# Editing a minibinder against a universal stress protein

The target is a universal stress protein from Gammaproteobacteria. Its binding site combines a helical stretch, where hydrophobic side chains lie beside glutamates, with neighboring loops and a second hydrophobic patch. The binder is a helical miniprotein of 94 residues.

Target sequence: MAIYQHILVAIDLHPTCDEIILKRAHELATMNNATLSAIHAVEHINAYGVAQAYPAVMDLEGEMCAEARKQLAELSSKFSIPADRQYVEVGSPKVVILDKLKKLKSDLIIIGSHGRHGIGILFGSTASAVIHHLTCDALVIKIPDHKIT

Starting binder sequence: SMTIAEGMKMHSKKLDALIKHPDEEVEIKLGALHRQARLLKRAFLNFLERLLKAAKGNKKAIKEIKKQRKEVKEFFDEQFEKIEKFAKEIEAAN

Computed backbone of the complex, before any changes:
């Protein structure tokens, strides 16, 4: 029974939590014979000032994206997500994820959520930012607090 | 483009402002800052490693790059501690 055709999974690049989320996303995509895509949002850094005379001036957003692409590729390869279905976008998670859902015509978004204990509150924020603005189904995967650190 | 020092200062200012004046989106914003700090730390350390390889044979440059590497590690250790402490304070207030 194929309920979903185009699944998007949102990844925060937290190694332990990401594998739990991706495993579930992979299983569901397999069961539905669905396309699976992965996305990570890289938050803007508001640049203060202009390029200085400093010769080692860094393209900070570019370097952050390069690191995020590397980490997403390493994780995605474990779950058969090809490079052309791996997305690193600059912007807030809400804007980036909602835009990608529309462009891919996704019918399911998969997001991790954590408890509100200790640092777990830090890892539930993506779901909170997006859930009330969706036009498709959502699966929120609850991550046990003992796996966050 | 910006320097490592400018990038660290911008992150610290955003975190300090959020702690001082939290709003109804504080959890979302703190989570965003935490993700940003994890990526920034890796980006800065990777950049410094490339500079270190390029500076081989330049004793003065190597010493300065190693000093910056230590400063980056200490800065983000402090930022992670601030973020985690504030997250626990938010939990306790709820």

In the starting design, the binder's second helix makes most of the contacts, running from the target's L122 and F123 past its E43 to its L60, M64, E63 and E67. The third helix lies along the target's R116 to L122, and the first reaches its I45.

All structures and binding outcomes here come from computation, not from measurement. Each mutant is built on the running best and compared with it. Edits always refer to binder residues.

## F44→W and I83→L

This mutant ranks worse than the starting design. Before the edits, the binder's F44 rests against the target's L60, and its I83 against the target's L122. Both replacements are hydrophobic, but tryptophan is bulkier and leucine branches at a different carbon. Shape may be the problem, though the mutant cannot be placed reliably enough to tell.

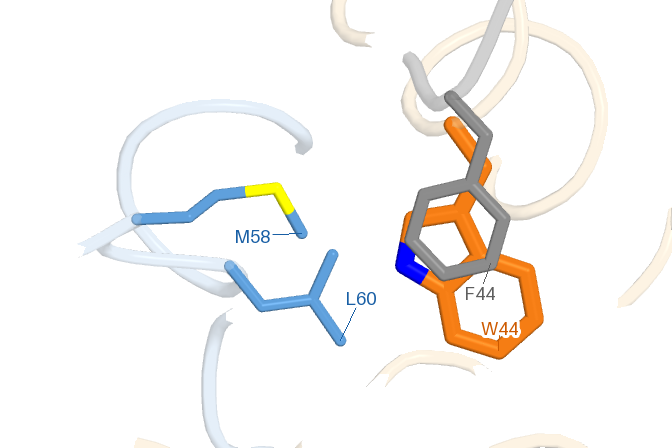
F44→W near the target's M58 and L60, with the old side chain gray, the new one orange and target residues blue, as in all the close-ups. Here and below, any dashes link polar atoms that lie close in one sampled model; the text counts only contacts that most of the models share.

## Q36→M and R38→I

The calculation disfavors this pair. The binder's Q36 and R38 start out hydrogen-bonded to the target's backbone, at H44 and D12 respectively. Isoleucine and methionine have no side-chain donor to offer a backbone carbonyl. That is a plausible cost, although the new binding arrangement is uncertain.

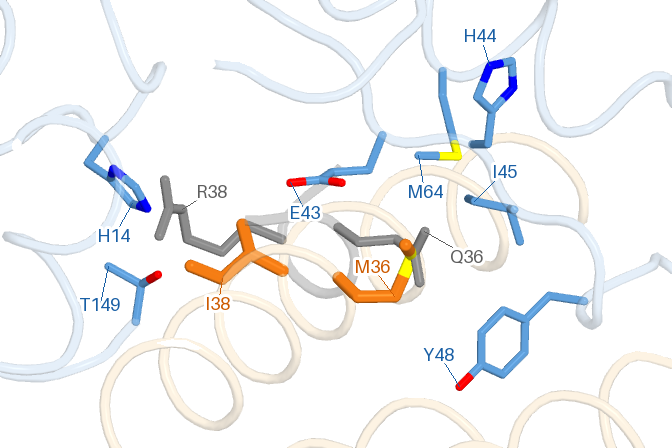
Q36→M and R38→I, with target residues including H14, E43, H44 and M64.

## L40→H and I83→Q

Predicted binding is weaker with these edits. The binder's L40 nestles against the target's L60 and M64, while its I83 meets the target's L122. Polar groups on such greasy surfaces would give up water without finding a hydrogen-bond partner. This remains an inference, since no dependable model of the complex emerges.

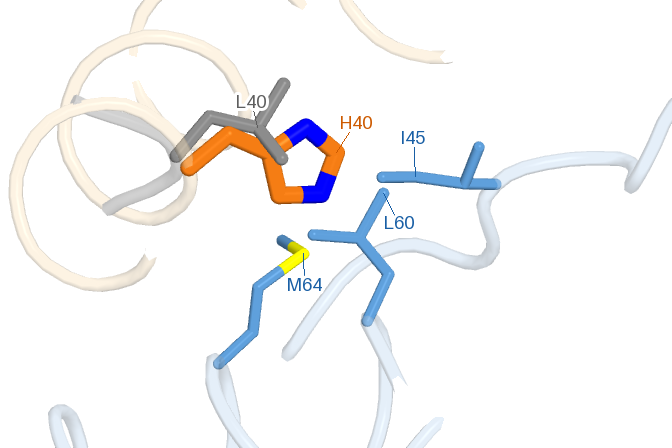
L40→H beside the target's I45, L60 and M64, with the mutant overlaid on the earlier design's pose.

## S1→L and A87→Q

Together, these edits are expected to hurt. The binder's S1 only grazes the target's V57, M58 and D59, but its A87 sits against the target's L122, where a longer, polar glutamine may not fit. The mutant's position on the target is unresolved, so neither edit can be singled out.

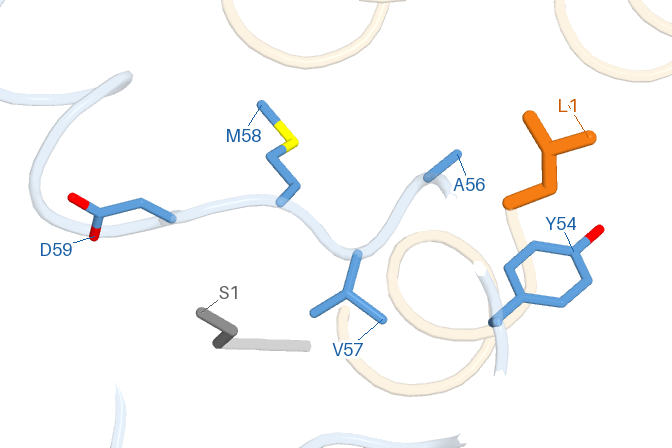
S1→L near the target's V57, M58 and D59, with the mutant superimposed on the earlier design's pose.

## H34→Y and F47→R

This mutant ranks far better and becomes the running best. The binder's H34 touches the target's L122 and F123. Tyrosine keeps those contacts, extends to the target's I148 and H14, and hydrogen-bonds to that histidine. At binder position 47, a phenylalanine with no steady partner gives way to an arginine that forms a salt bridge with the target's E63.

Elsewhere, the binder's R38 gains contact with the target's H14 and its L39 with V42, while its I28 leaves S128 and A129 and its R35 no longer leans on D12. Both edits make chemical sense, an aromatic ring on a hydrophobic patch and a positive charge beside an acid, and both are carried forward.

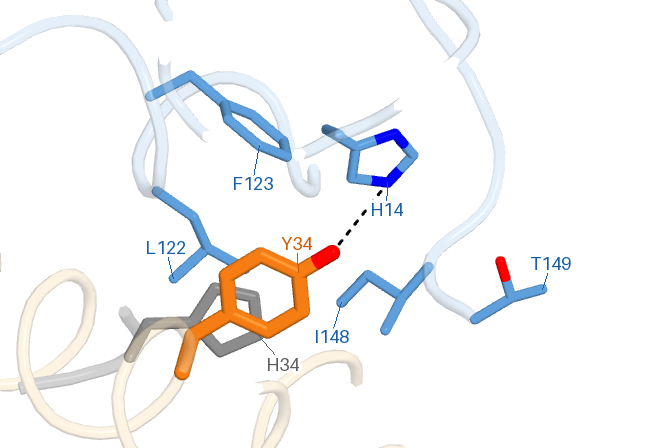
H34→Y among the target's H14, L122, F123, I148 and T149.

## A43→R and N46→K

Predicted binding is much weaker for this mutant. In the running best, the binder's A43 lies against the target's E63, and its N46 brushes the target's E67 and K70. Positive charges look attractive near those glutamates, but arginine may be too long for the space an alanine occupies, and lysine could be repelled by K70. With no trustworthy pose, these are only possibilities.

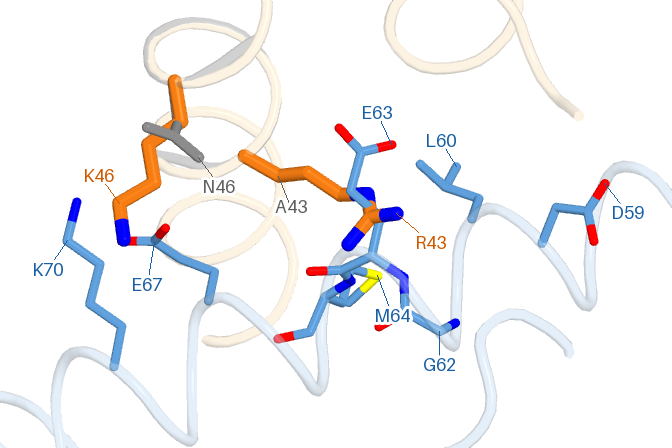
A43→R and N46→K near the target's E63, M64, E67 and K70, with the mutant laid over the earlier design's pose.

## R38→E and R47→S

The calculation strongly disfavors these edits. The binder's R38 hydrogen-bonds to the backbone of the target's L13 and lies along its H14, while the binder's R47 pairs with the target's E63. Glutamate cannot donate that hydrogen bond, and serine cannot make a salt bridge. Losing both probably matters, though the model cannot settle where this mutant sits.

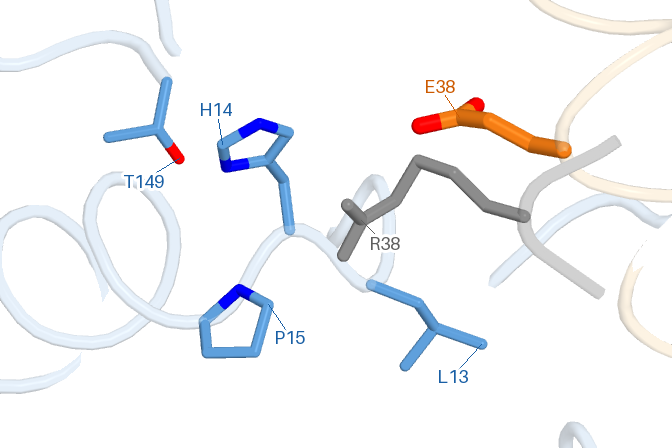
R38→E beside the target's L13, H14, P15 and T149.

## A32→N and R47→K

This pair ranks worse. The binder's A32 touches the target's Y48, whereas asparagine meets the target's E43 and hydrogen-bonds to it. The binder's Q36 also gains a bond to the E43 backbone, but its R35 loses the salt bridge to E43 and its L39 slips off the target's V42.

Lysine at binder position 47 keeps the positive charge yet hardly reaches the target's E63. The new hydrogen bonds apparently do not make up for the lost salt bridges and hydrophobic contacts.

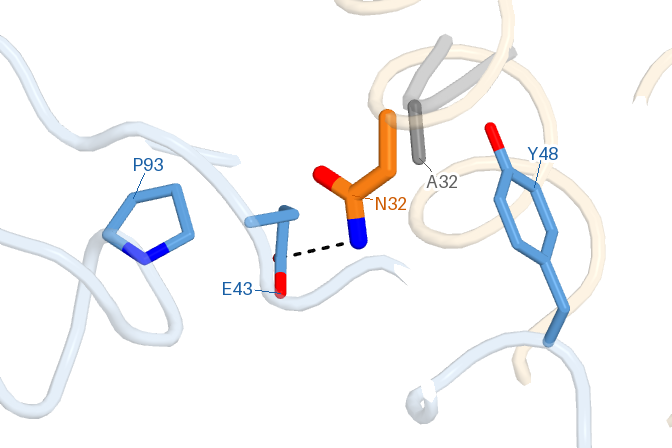
A32→N with the target's E43, Y48 and P93.

## R42→L and R47→H

Here the edits are expected to hurt. The binder's R42 hydrogen-bonds to the target's Q71 and L13 backbone, and lies against E67 and Q71. Leucine retains only the E67 contact. Histidine at binder position 47 trades the E63 salt bridge for a touch on the target's M58.

The binder's R50 takes over the pairing with E63, while its M2 and Q36 lose the target's A56 and M64, respectively. The substitute bridge seems insufficient to offset these losses.

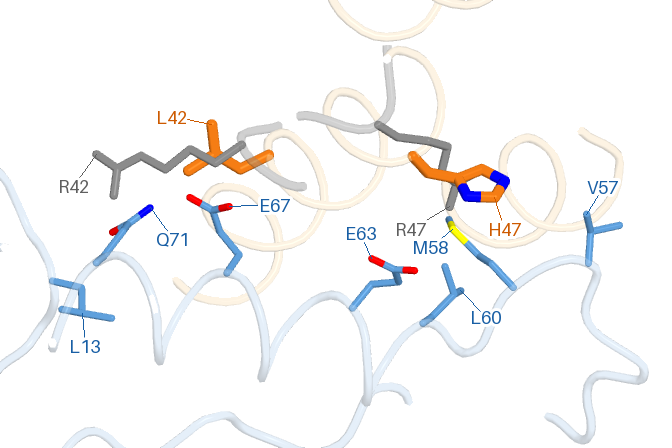
R42→L and R47→H, with target residues including L13, M58, E63, E67 and Q71.

## D16→E and A43→V

Predicted binding is much stronger, and this mutant becomes the running best, with both edits carried forward. Binder position 16 has no lasting target contact as either aspartate or glutamate. At binder position 43, valine keeps alanine's contact with the target's E63 and adds M64, while the neighboring R42 no longer rests on the target's Q71.

A compact hydrophobic side chain plausibly fills spare room beside the methionine, where arginine may have been too much. Still, the edits arrive together, and an indirect contribution from E16 cannot be excluded.

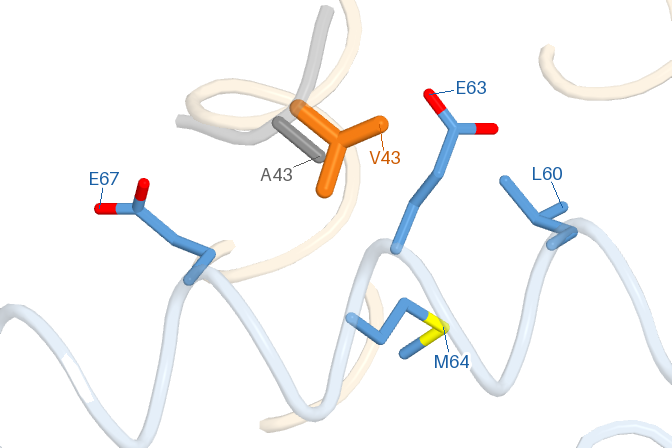
A43→V beside the target's L60, E63, M64 and E67.

## K14→R and E27→D

The ranking is about the same, so the running best stays. Arginine at binder position 14 preserves lysine's hydrogen bond to the backbone of the target's I45, and leans on I45 instead of G49. The shorter aspartate at binder position 27 still touches the target's I121 but loses the salt bridge to R116. New bonds from the binder's R35 and Q36 to the target's backbone, at L122 and E43, may compensate.

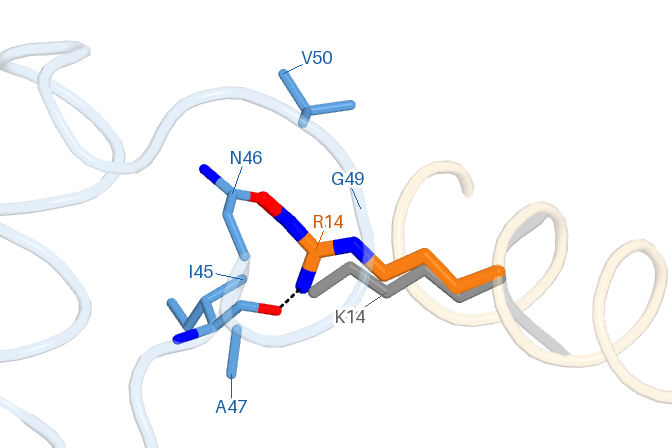
K14→R near the target's I45, N46, A47, G49 and V50.

## K9→R and E27→D

Predicted binding is essentially unchanged, and neither edit is kept. Binder position 9 makes no consistent target contact with either side chain. Aspartate at position 27 again keeps the target's I121 and gives up R116, and the binder's Q36 loses the target's M64. Since E27→D is tolerated with different companion edits, the R116 salt bridge looks dispensable.

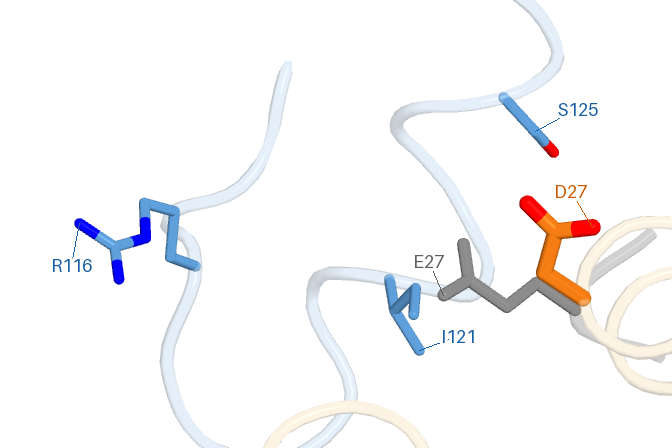
E27→D with the target's R116, I121 and S125.

## M2→K and Y34→F

The calculation has no real preference here, leaving the running best in place. The binder's M2 contacts the target's A56 and L60, whereas lysine only skims A56. Phenylalanine at binder position 34 holds the target's L122 and F123 but loses I148 and H14, including the hydrogen bond.

The binder's T3 picks up the target's L60 and the A56 backbone, and its E6 reaches Y54. Its Q36 and L40 lose M64 and L60, respectively. The gains and losses may roughly cancel.

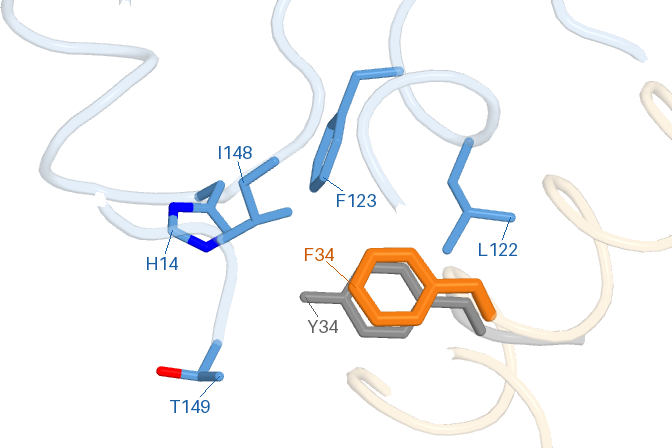
Y34→F among the target's H14, L122, F123, I148 and T149.

## F44→L and F80→Y

This mutant is disfavored by the calculation. The binder's F44 now makes only glancing contact with the target's L60, and its F80 rests on the target's T149. Neither replacement holds a steady contact. The binder's R38 also loses its bond to the target's L13 backbone, while its M10, K14 and I28 gain contacts with the target's N46, H44 backbone and A129.

These peripheral changes do not clearly explain the result. The phenylalanines might also support the binder's own fold.

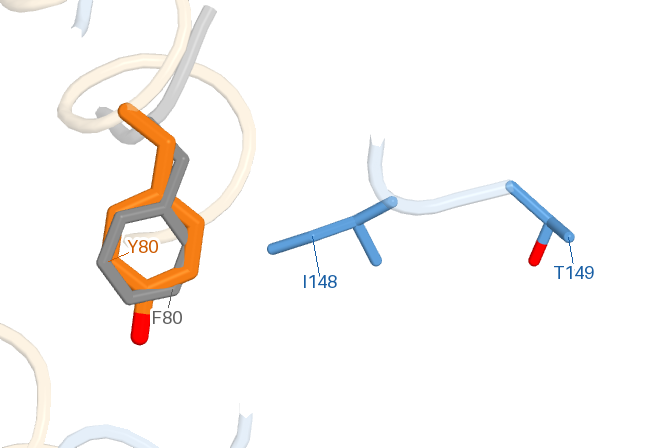
F80→Y near the target's I148 and T149.

## S1→Y and Y34→H

This pair ranks about level with the running best and is not retained. The binder's S1 touches the target's D59, while tyrosine only brushes D59 and A56. Histidine at binder position 34 keeps just L122 of tyrosine's target partners. The binder's R38 loses the target's L13 and H14, but its R35 gains a salt bridge to D12 and its K14 a bond to the A47 backbone.

Restoring the original histidine at so little apparent cost hints that F47→R drives much of the earlier gain, though no mutant isolates it.

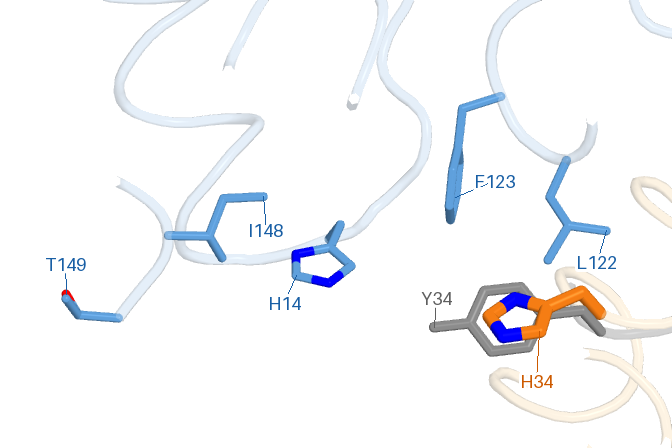
Y34→H with the target's H14, L122, F123, I148 and T149.

## The best design and what this target wants

The best design carries D16→E, H34→Y, A43→V and F47→R. It ranks far better than the start, and its interface is predicted with confidence.

Final binder sequence: SMTIAEGMKMHSKKLEALIKHPDEEVEIKLGALYRQARLLKRVFLNRLERLLKAAKGNKKAIKEIKKQRKEVKEFFDEQFEKIEKFAKEIEAAN

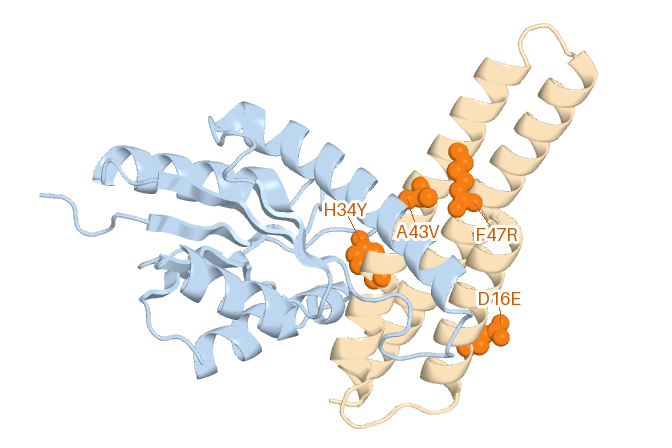
The final complex, with the target pale blue, the binder pale orange and side chains that differ from the start shown as orange spheres.

The predictions favor a second helix that covers the target's L60 and M64 with hydrophobic side chains and meets its acids with arginines. That means leucines at binder positions 39 and 40, a compact valine at 43, and R47 and R35 paired with the target's E63 and E43. They also favor keeping the binder's R38 and Q36, along with R42 beside the target's E67. Every mutant replacing R47 ranks worse, even with lysine, although each carries another edit.

Around the target's L122, the favored design places L30, I83, A87 and a ring at binder position 34, where tyrosine, phenylalanine and histidine all appear acceptable. Binder positions 1, 2, 9, 14 and 27 also tolerate some change.

As far as paired edits can show, the predictions argue against polar replacements at binder positions 32, 40, 83 and 87, long charged side chains at 43 and 46, stripping hydrogen-bond donors from 36, 38 and 42, and altering F44 or F80. Whether any of these designs really binds remains unknown.